The starting design was a 74-residue helical minibinder directed at a bacterial NUDIX hydrolase.

Target sequence: MTKKSAGLLMYRTQNHRLEVLLVHSGGPYWANRRWQAWTIPKGEIFPGEDTFEAAKREFFEETGQTPVGDFRPLQPVRQAGGKLVYAWAFEGNFNPAALRSNTFLLEWPPHSGVLKEFPEVDQAAWFELEEARKRIIKAQGQFLDQLVQVLDQVPLA

Starting binder sequence: QFFSPLSAELLEKLARALENDDDEFEELLEEVLKRYRGVSEERIEQIVQFFKRLRDNSDDPSAAMLERLRQFLA

This is the structural model for those sequences.
């Protein structure tokens, strides 16, 4: 059975440059990883949950901010292992210093008997597209390509 | 042996499951961890969910995921 996740690609224009909001996974093995370790805010869809509502719920759970605006659907992206990620793009702003993420528990170090709490997201940041492409997991680079295509459309007057 | 770390055969099964999918990897990892002496059901679930998150947030090759698992279980 194919796993499904849903997420949001928040973008903004700063000093005439397009930026996107990405988040960095928390916990062991990810804490020091700098490249191809960032994603859009996303998570699994609950049974019976609408995909777009799941994307909005996960954005709030991982960042602490309720997403509002005009949402544009993107084409889904398939990650390694067959997982399908649905996404919507929207224009917005977020203060990374205000990041508030849900957490998970894990025995760490292994075999220690010590249960530690880790954030699911330990960092959020705005990246211009060139840097975002280096930071984002490779499969999700397709979301960046789609965003550019949508925003390059010239409206008729 | 009473205590048996993850064997090369089981590691290869996990690597193939990582390549093919989704639910198979999680189920096989749970099965492997149940053989691990002294690990509670609650602890098994936490470890499974952790490795699911590592997989879900990565395009890393299966070999890298397997190495992290080996180090975690050592």
């Amino acid at each position: 059975m194919t796993k499904k996740s849903a997420g949001l690609l928040m973008y903004r224009t700063q000093n005439h440059r397009l930026e996107v909001l990405l988040v960095h996974s928390g916990g062991p093995y990810w804490a020091n990883r700098r490249w191809q370790a960032w994603t859009i805010p996303k998570g699994e869809i609950f049974p019976g949950e609408d995909t777009f509502e799941a994307a909005k719920r996960e954005f709030f759970e991982e960042t602490g901010q309720t997403p509002v605006g005009d949402f544009r659907p993107l084409q889904p992206v398939r990650q390694a292992g067959g997982k399908l990620v649905y996404a919507w793009a929207f224009e917005g702003n977020f203060n990374p210093a205000a990041l508030r993420s849900n957490t998970f528990l894990l025995e760490w170090p292994p075999h220690s008997g010590v249960l530690k709490e880790f954030p699911e997201v330990d960092q959020a940041a705005w990246f211009e597209l060139e840097e975002a492409r280096k930071r984002i997991i490779k499969a999700q680079g397709q979301f960046l390509d789609q965003l550019v295509q949508v925003l390059d459309q010239v409206p008729l007057a | 042996q009473f205590f048996s770390p993850l064997s090369a055969e089981l590691l290869e099964k996990l690597a193939r499951a990582l390549e093919n999918d989704d639910d198979e990897f999680e189920e096989l990892l749970e099965e492997v961890l149940k053989r691990y002496r002294g690990v509670s059901e609650e602890r098994i679930e936490q470890i499974v969910q952790f490795f699911k998150r590592l997989r879900d947030n990565s395009d890393d090759p299966s070999a890298a995921m397997l190495e992290r698992l080996r180090q975690f279980l050592a």

Helix 3 of the binder lay across the site, with F50 and L54 against a largely aromatic target patch formed by P28, Y29, W30, F104 and L106. The following loop made polar contacts, helix 2 reached target K3 and H111, and helix 4 met target Y29 and W108. All structures and effects here were predicted, and no binding measurements were involved. Each round was compared with the parent, the best design up to that point.

## Round 1

Q46->L/F50->D/D59->F/D60->E gave a large predicted loss and no reliable pose. Binder F50 had packed against target P28, Y29, F104 and L106, a poor setting for a carboxylate, and D59 had hydrogen-bonded to the target backbone. No single substitution could be blamed.

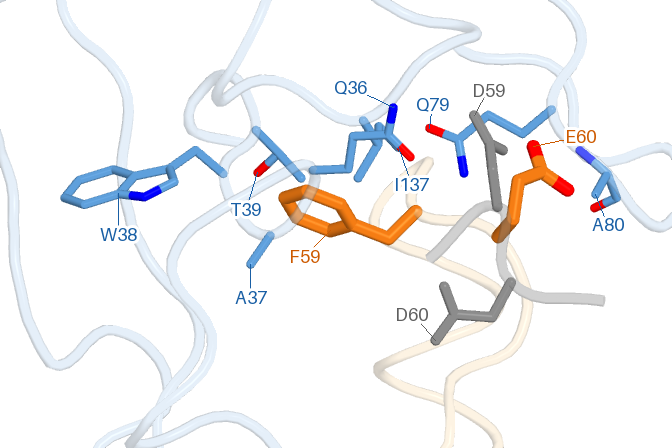
D59->F/D60->E laid onto the parent's pose near target Q79, A80 and I137, with old side chains gray, new ones orange and target residues blue. Here and below, any dashes link polar atoms that lie close in one sampled model; the text goes by what most predictions agree on, which may be fewer bonds.

## Round 2

With R43->T/D56->T/Q71->E/L73->F, the modelled interaction became much weaker, and the binder could not be placed with confidence. The threonines removed the charges that had paired binder R43 with target E107 and binder D56 with target K83, which may have contributed.

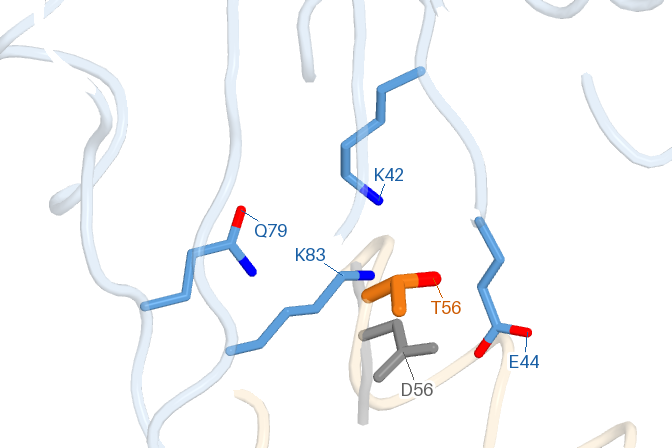
D56->T laid onto the parent's pose beside target K42, E44, Q79 and K83.

## Round 3

L54->H was predicted to be very harmful, leaving no dependable pose. Leucine had rested against target Y29 and W30, and a polar imidazole probably suited those rings less well.

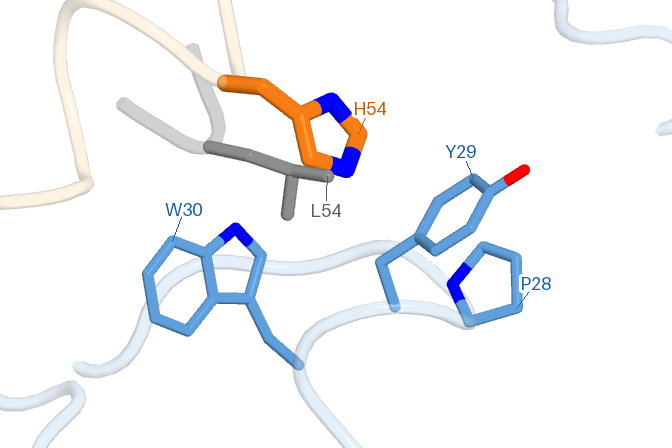
L54->H beside target P28, Y29 and W30.

## Round 4

R53->K weakened the modelled interaction. Lysine kept the packing on target F104, added W30 and formed a salt bridge with E120. However, binder F50 lost target F104, S58 lost W30, and D60 lost its salt bridge with R33, perhaps outweighing the local gains.

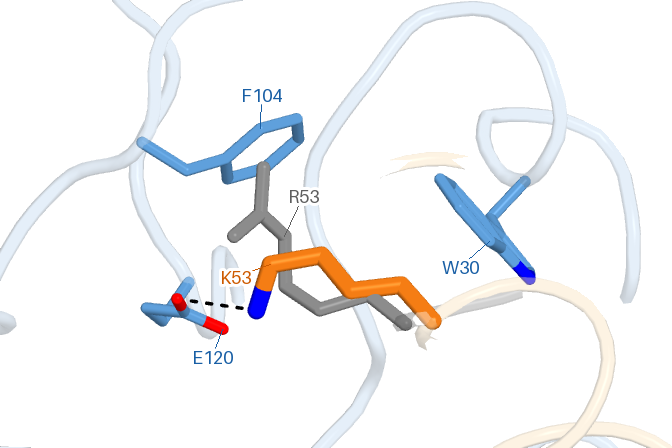
R53->K with target W30, F104 and E120.

## Round 5

K52->E produced a predicted loss. Reversing the charge replaced a repulsion from target K3 with a salt bridge, but gave up the bridge to target E44. Lying between opposite charges, this position apparently traded one partner for another.

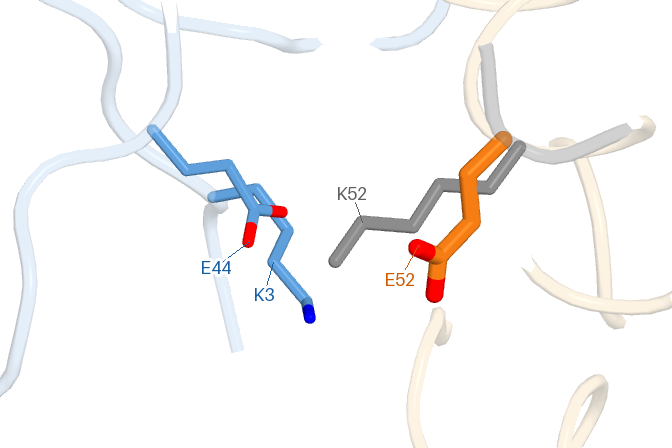
K52->E with target K3 and E44.

## Round 6

For L54->F, the predicted loss was large and no convincing pose emerged. Phenylalanine is hydrophobic like leucine, so shape or bulk against target Y29 and W30 may have mattered too.

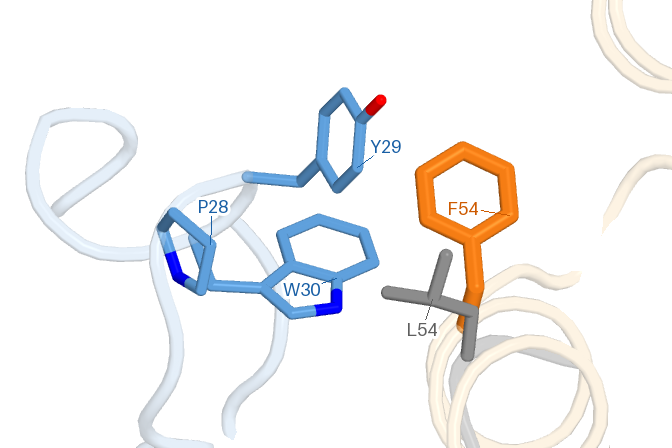
L54->F beside target P28, Y29 and W30.

## Round 7

L54->Y was predicted to be harmful. Tyrosine still touched target W30 but not Y29, while binder F50 lost target P28 and F104, and F72 lost W108. The larger ring seemed to disturb neighbouring packing.

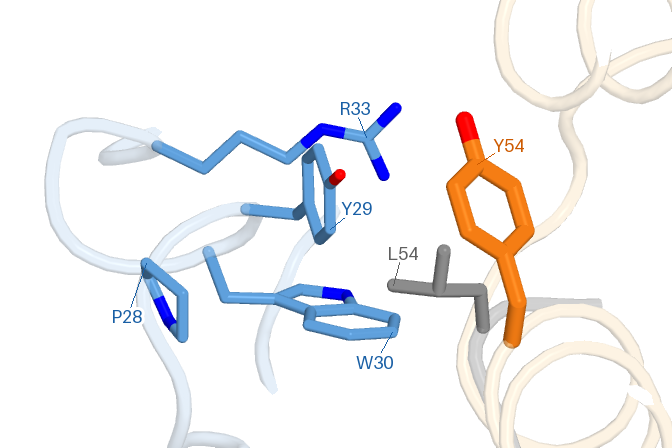
L54->Y with target P28, Y29, W30 and R33.

## Round 8

The modelled interaction weakened sharply with D59->I, and the pose became uncertain. Aspartate had hydrogen-bonded to the backbone of target K138 and A139. An isoleucine side chain cannot do so, a plausible cause of the loss.

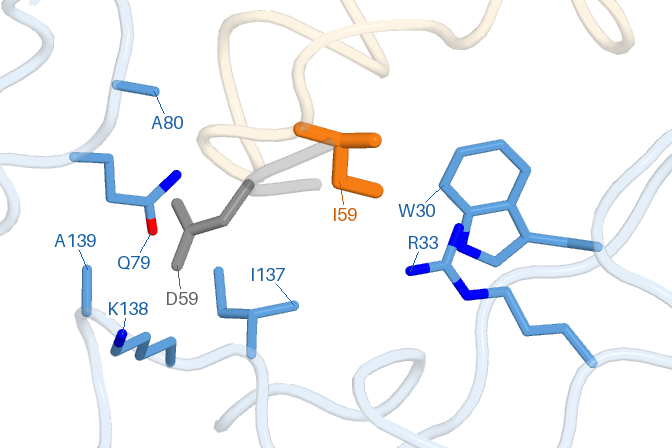
D59->I laid onto the parent's pose near target I137, K138 and A139.

## Round 9

L18->F was predicted to be harmless but brought no advantage, and it was not kept. Leucine had only grazed target G81, and phenylalanine made no consistent contact, suggesting a peripheral position.

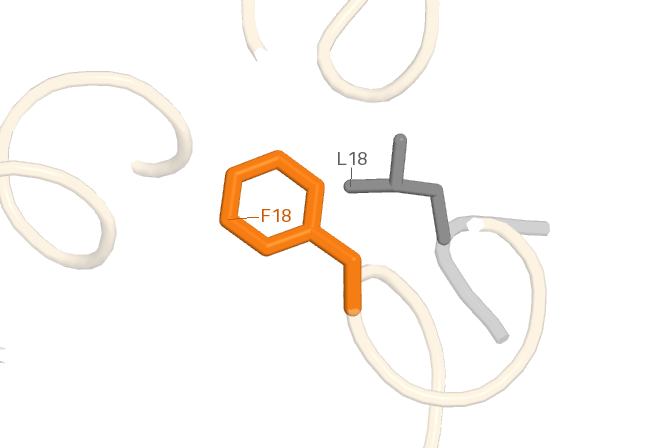
L18->F, with no target residue near enough to be drawn.

## Round 10

R55->Q caused a large predicted loss, with no trustworthy pose. Binder R55 had no stable contact with the target in the parent, so the contacts did not explain this result.

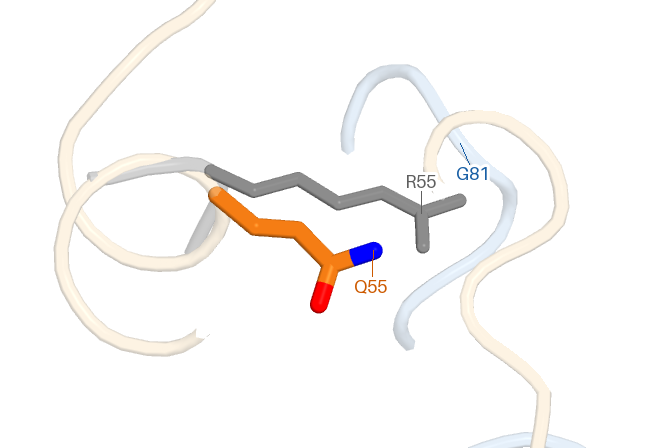
R55->Q near target G81.

## Round 11

D22->E/R43->K/R55->Q/Q71->E was predicted to be strongly harmful, and no pose could be assigned. The first two substitutions preserved the charges facing target K3 and E107. R55->Q had caused a large loss alone and could have sufficed here.

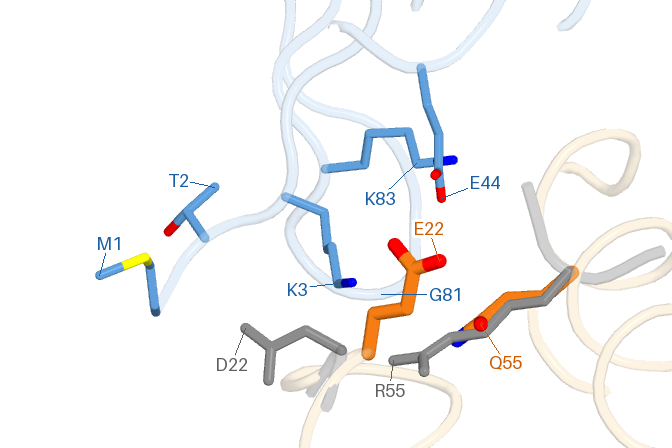
D22->E/R55->Q near target K3, E44, G81 and K83.

## Round 12

Under L18->F/F50->G/D56->P/L73->E, the modelled interaction grew far weaker and lacked a well-defined pose. Glycine removed the ring that sat in the target's aromatic patch, and proline removed the charge paired with target K83. Both can also destabilize a helix, but neither was tested alone.

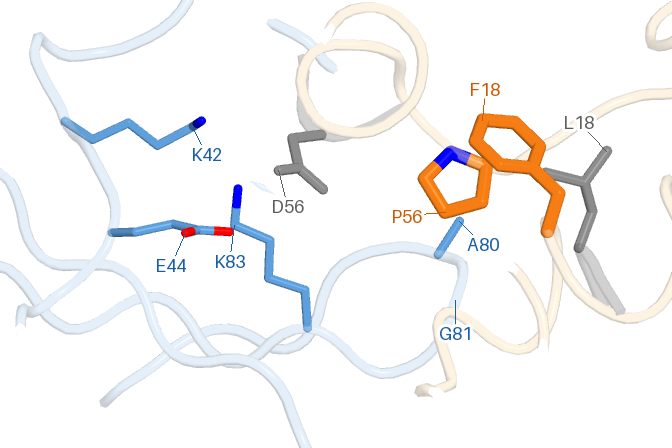
D56->P/L18->F laid onto the parent's pose near target K42, E44, G81 and K83.

## Round 13

R68->V strengthened the modelled interaction, and the variant became the parent. Valine kept the packing on target Y29, though not the hydrogen bond, and removed a positive charge close to target R33. Relief of that repulsion was a likely benefit. Binder N57, P61 and A64 gained packing on target S25, A80 and Y29, respectively, while F50 lost Y29 and the salt bridges of K52 and D60 disappeared.

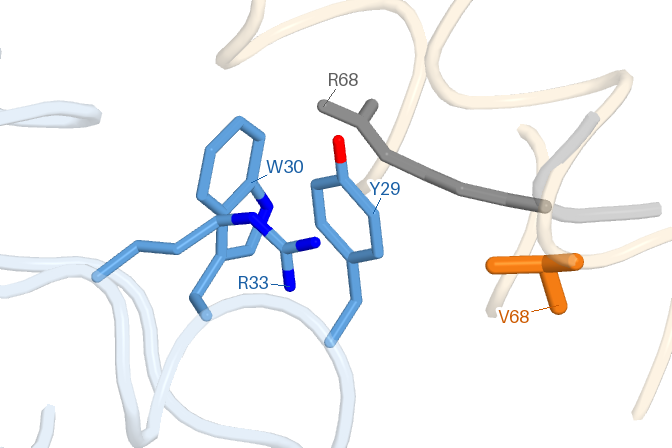
R68->V with target Y29, W30 and R33.

## Round 14

E19->V/V39->Y/Q49->R/R53->K yielded a predicted gain, and all four substitutions were carried forward. Binder V39 had made no steady contact, whereas tyrosine packed on target H111 and hydrogen-bonded to its side chain and backbone. Binder K53 retained target F104, added W30, and engaged E120 through a salt bridge and a hydrogen bond to its backbone. V19 packed on target G81 as glutamate had, and R49 stayed off the interface.

The new contacts of Y39 were a plausible source of the gain, but no variant isolated them. R53->K alone had been predicted to be harmful in the earlier parent, so its value here remained uncertain.

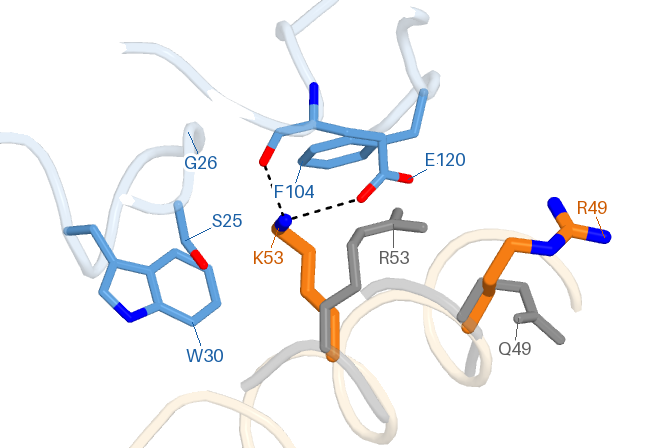
R53->K/Q49->R near target W30, F104 and E120.

## Round 15

A large predicted loss followed D22->N/R43->E/K53->S/N57->S. The binder gave up its salt bridges to target K3, E107 and E120, and positions 43 and 53 lost steady contact altogether. Binder S57 kept the hydrogen bond to target S25 but not to K42. The combined loss of polar anchors probably accounted for the result.

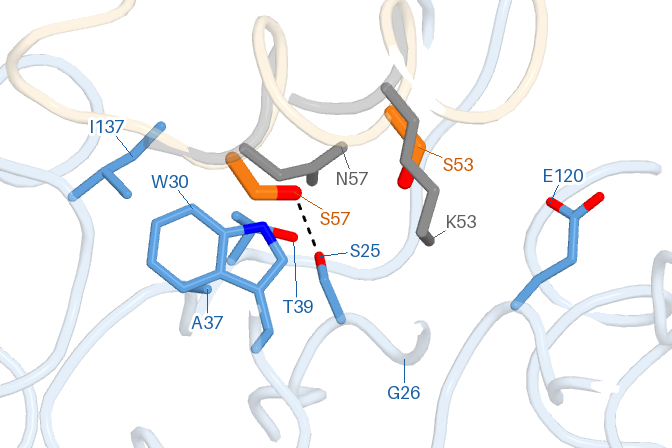
N57->S/K53->S near target S25, W30, A37 and E120.

## Round 16

F50->W/N57->K/D59->W/A64->M made the modelled interaction weaker, and the pose shifted. Binder W50 left target P28, W30 and F104 for L105, E107 and L115, retaining L106. Binder K57 paired with target E120 in place of S25 and K42, W59 lost the hydrogen bond to K138, and M64 packed on W30 rather than Y29. The added bulk may have displaced the binder.

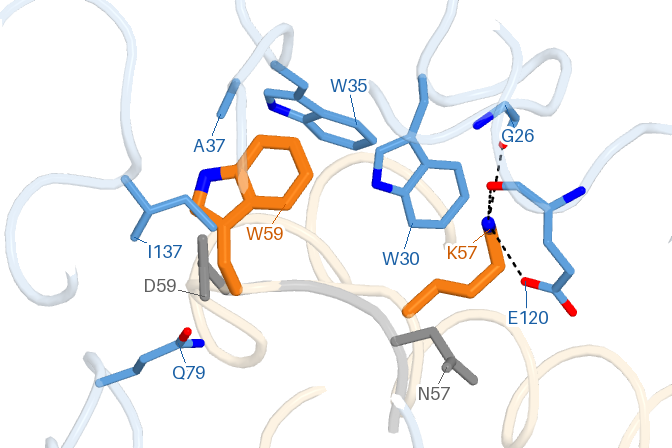
N57->K/D59->W, with the old binder laid onto the new pose, near target G26, W30, E120 and I137.

## Round 17

F3->I/N57->D/S58->L/D59->N was predicted to be markedly harmful. Binder position 3 stayed clear of the target, N59 retained its hydrogen bond to target K138, and L58 packed on W30. Binder D57 kept its hydrogen bond to target S25 but lost those to K42 and W30, while F50 and K53 both lost W30. The altered loop may have unseated helix 3.

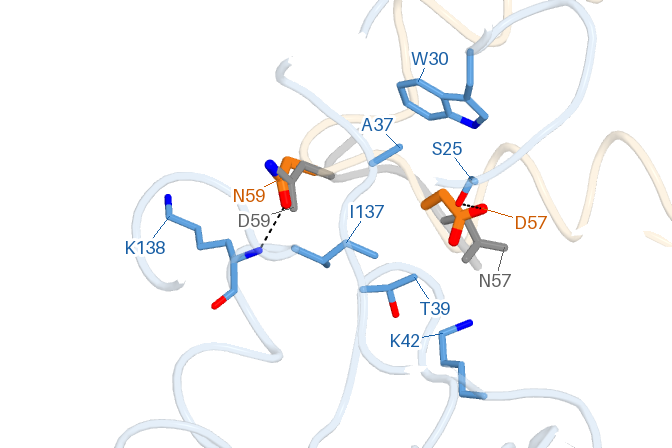
N57->D/D59->N near target S25, W30, K42 and K138.

## Round 18

V19->A/L54->F/D59->Q/E67->K led to a predicted loss. Binder A19 no longer reached target G81, and K67 gave up glutamate's packing on Y29 and salt bridge with R33. Binder Q59 preserved the hydrogen bond to target K138. F54 kept target Y29 and W30, but F50 and K53 lost W30, consistent with crowding, although the effects could not be separated.

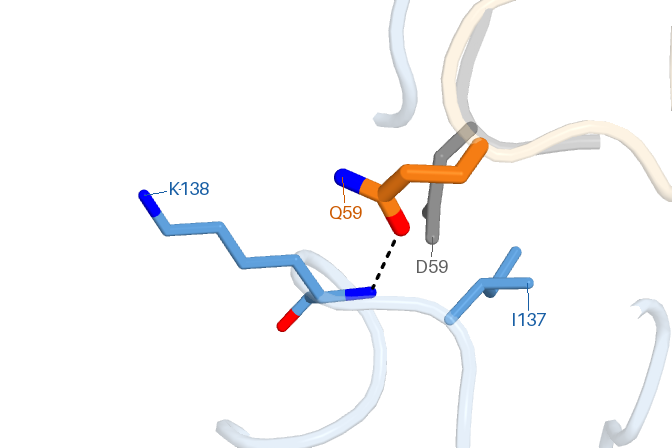
D59->Q beside target I137 and K138.

## The final design

The best design came from round 14 and carried E19->V/V39->Y/Q49->R/R53->K/R68->V. Its interface was modelled with confidence, and its predicted interaction was much stronger than that of the start.

Final binder sequence: QFFSPLSAELLEKLARALVNDDDEFEELLEEVLKRYRGYSEERIEQIVRFFKKLRDNSDDPSAAMLEVLRQFLA

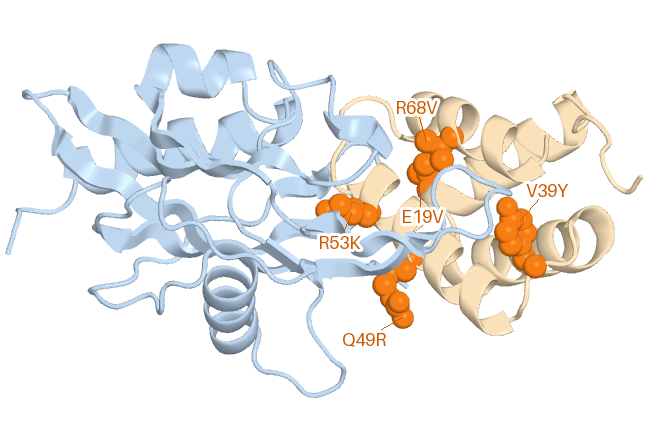
The final complex, with the target pale blue, the binder pale orange and side chains that differ from the start as orange spheres.

## What the target wants

The predictions favored a closely fitted hydrophobic core, with binder F50 and L54 against target P28, Y29, W30, F104 and L106. Leucine outperformed each ring tried at position 54. A compact, uncharged side chain suited binder position 68, near target Y29 and R33. Binder Y39 and F72 covered target W108, P110 and H111, although their separate contributions were untested.

Around this core, the favored design placed acidic binder residues D22, D56 and E67 against target K3, K83 and R33, and basic R43 and K53 against target E107 and E120. Binder N57 hydrogen-bonded to target S25 and K42, and D59 to the backbone of K138. Most support for these pairings came from combined substitutions.

The predictions argued against rings at binder position 54, a hydrophobic side chain at 59, glutamate at 52, arginine at 68 and the removal of several salt bridges at once. They also favored keeping binder R55, for reasons its contacts did not reveal.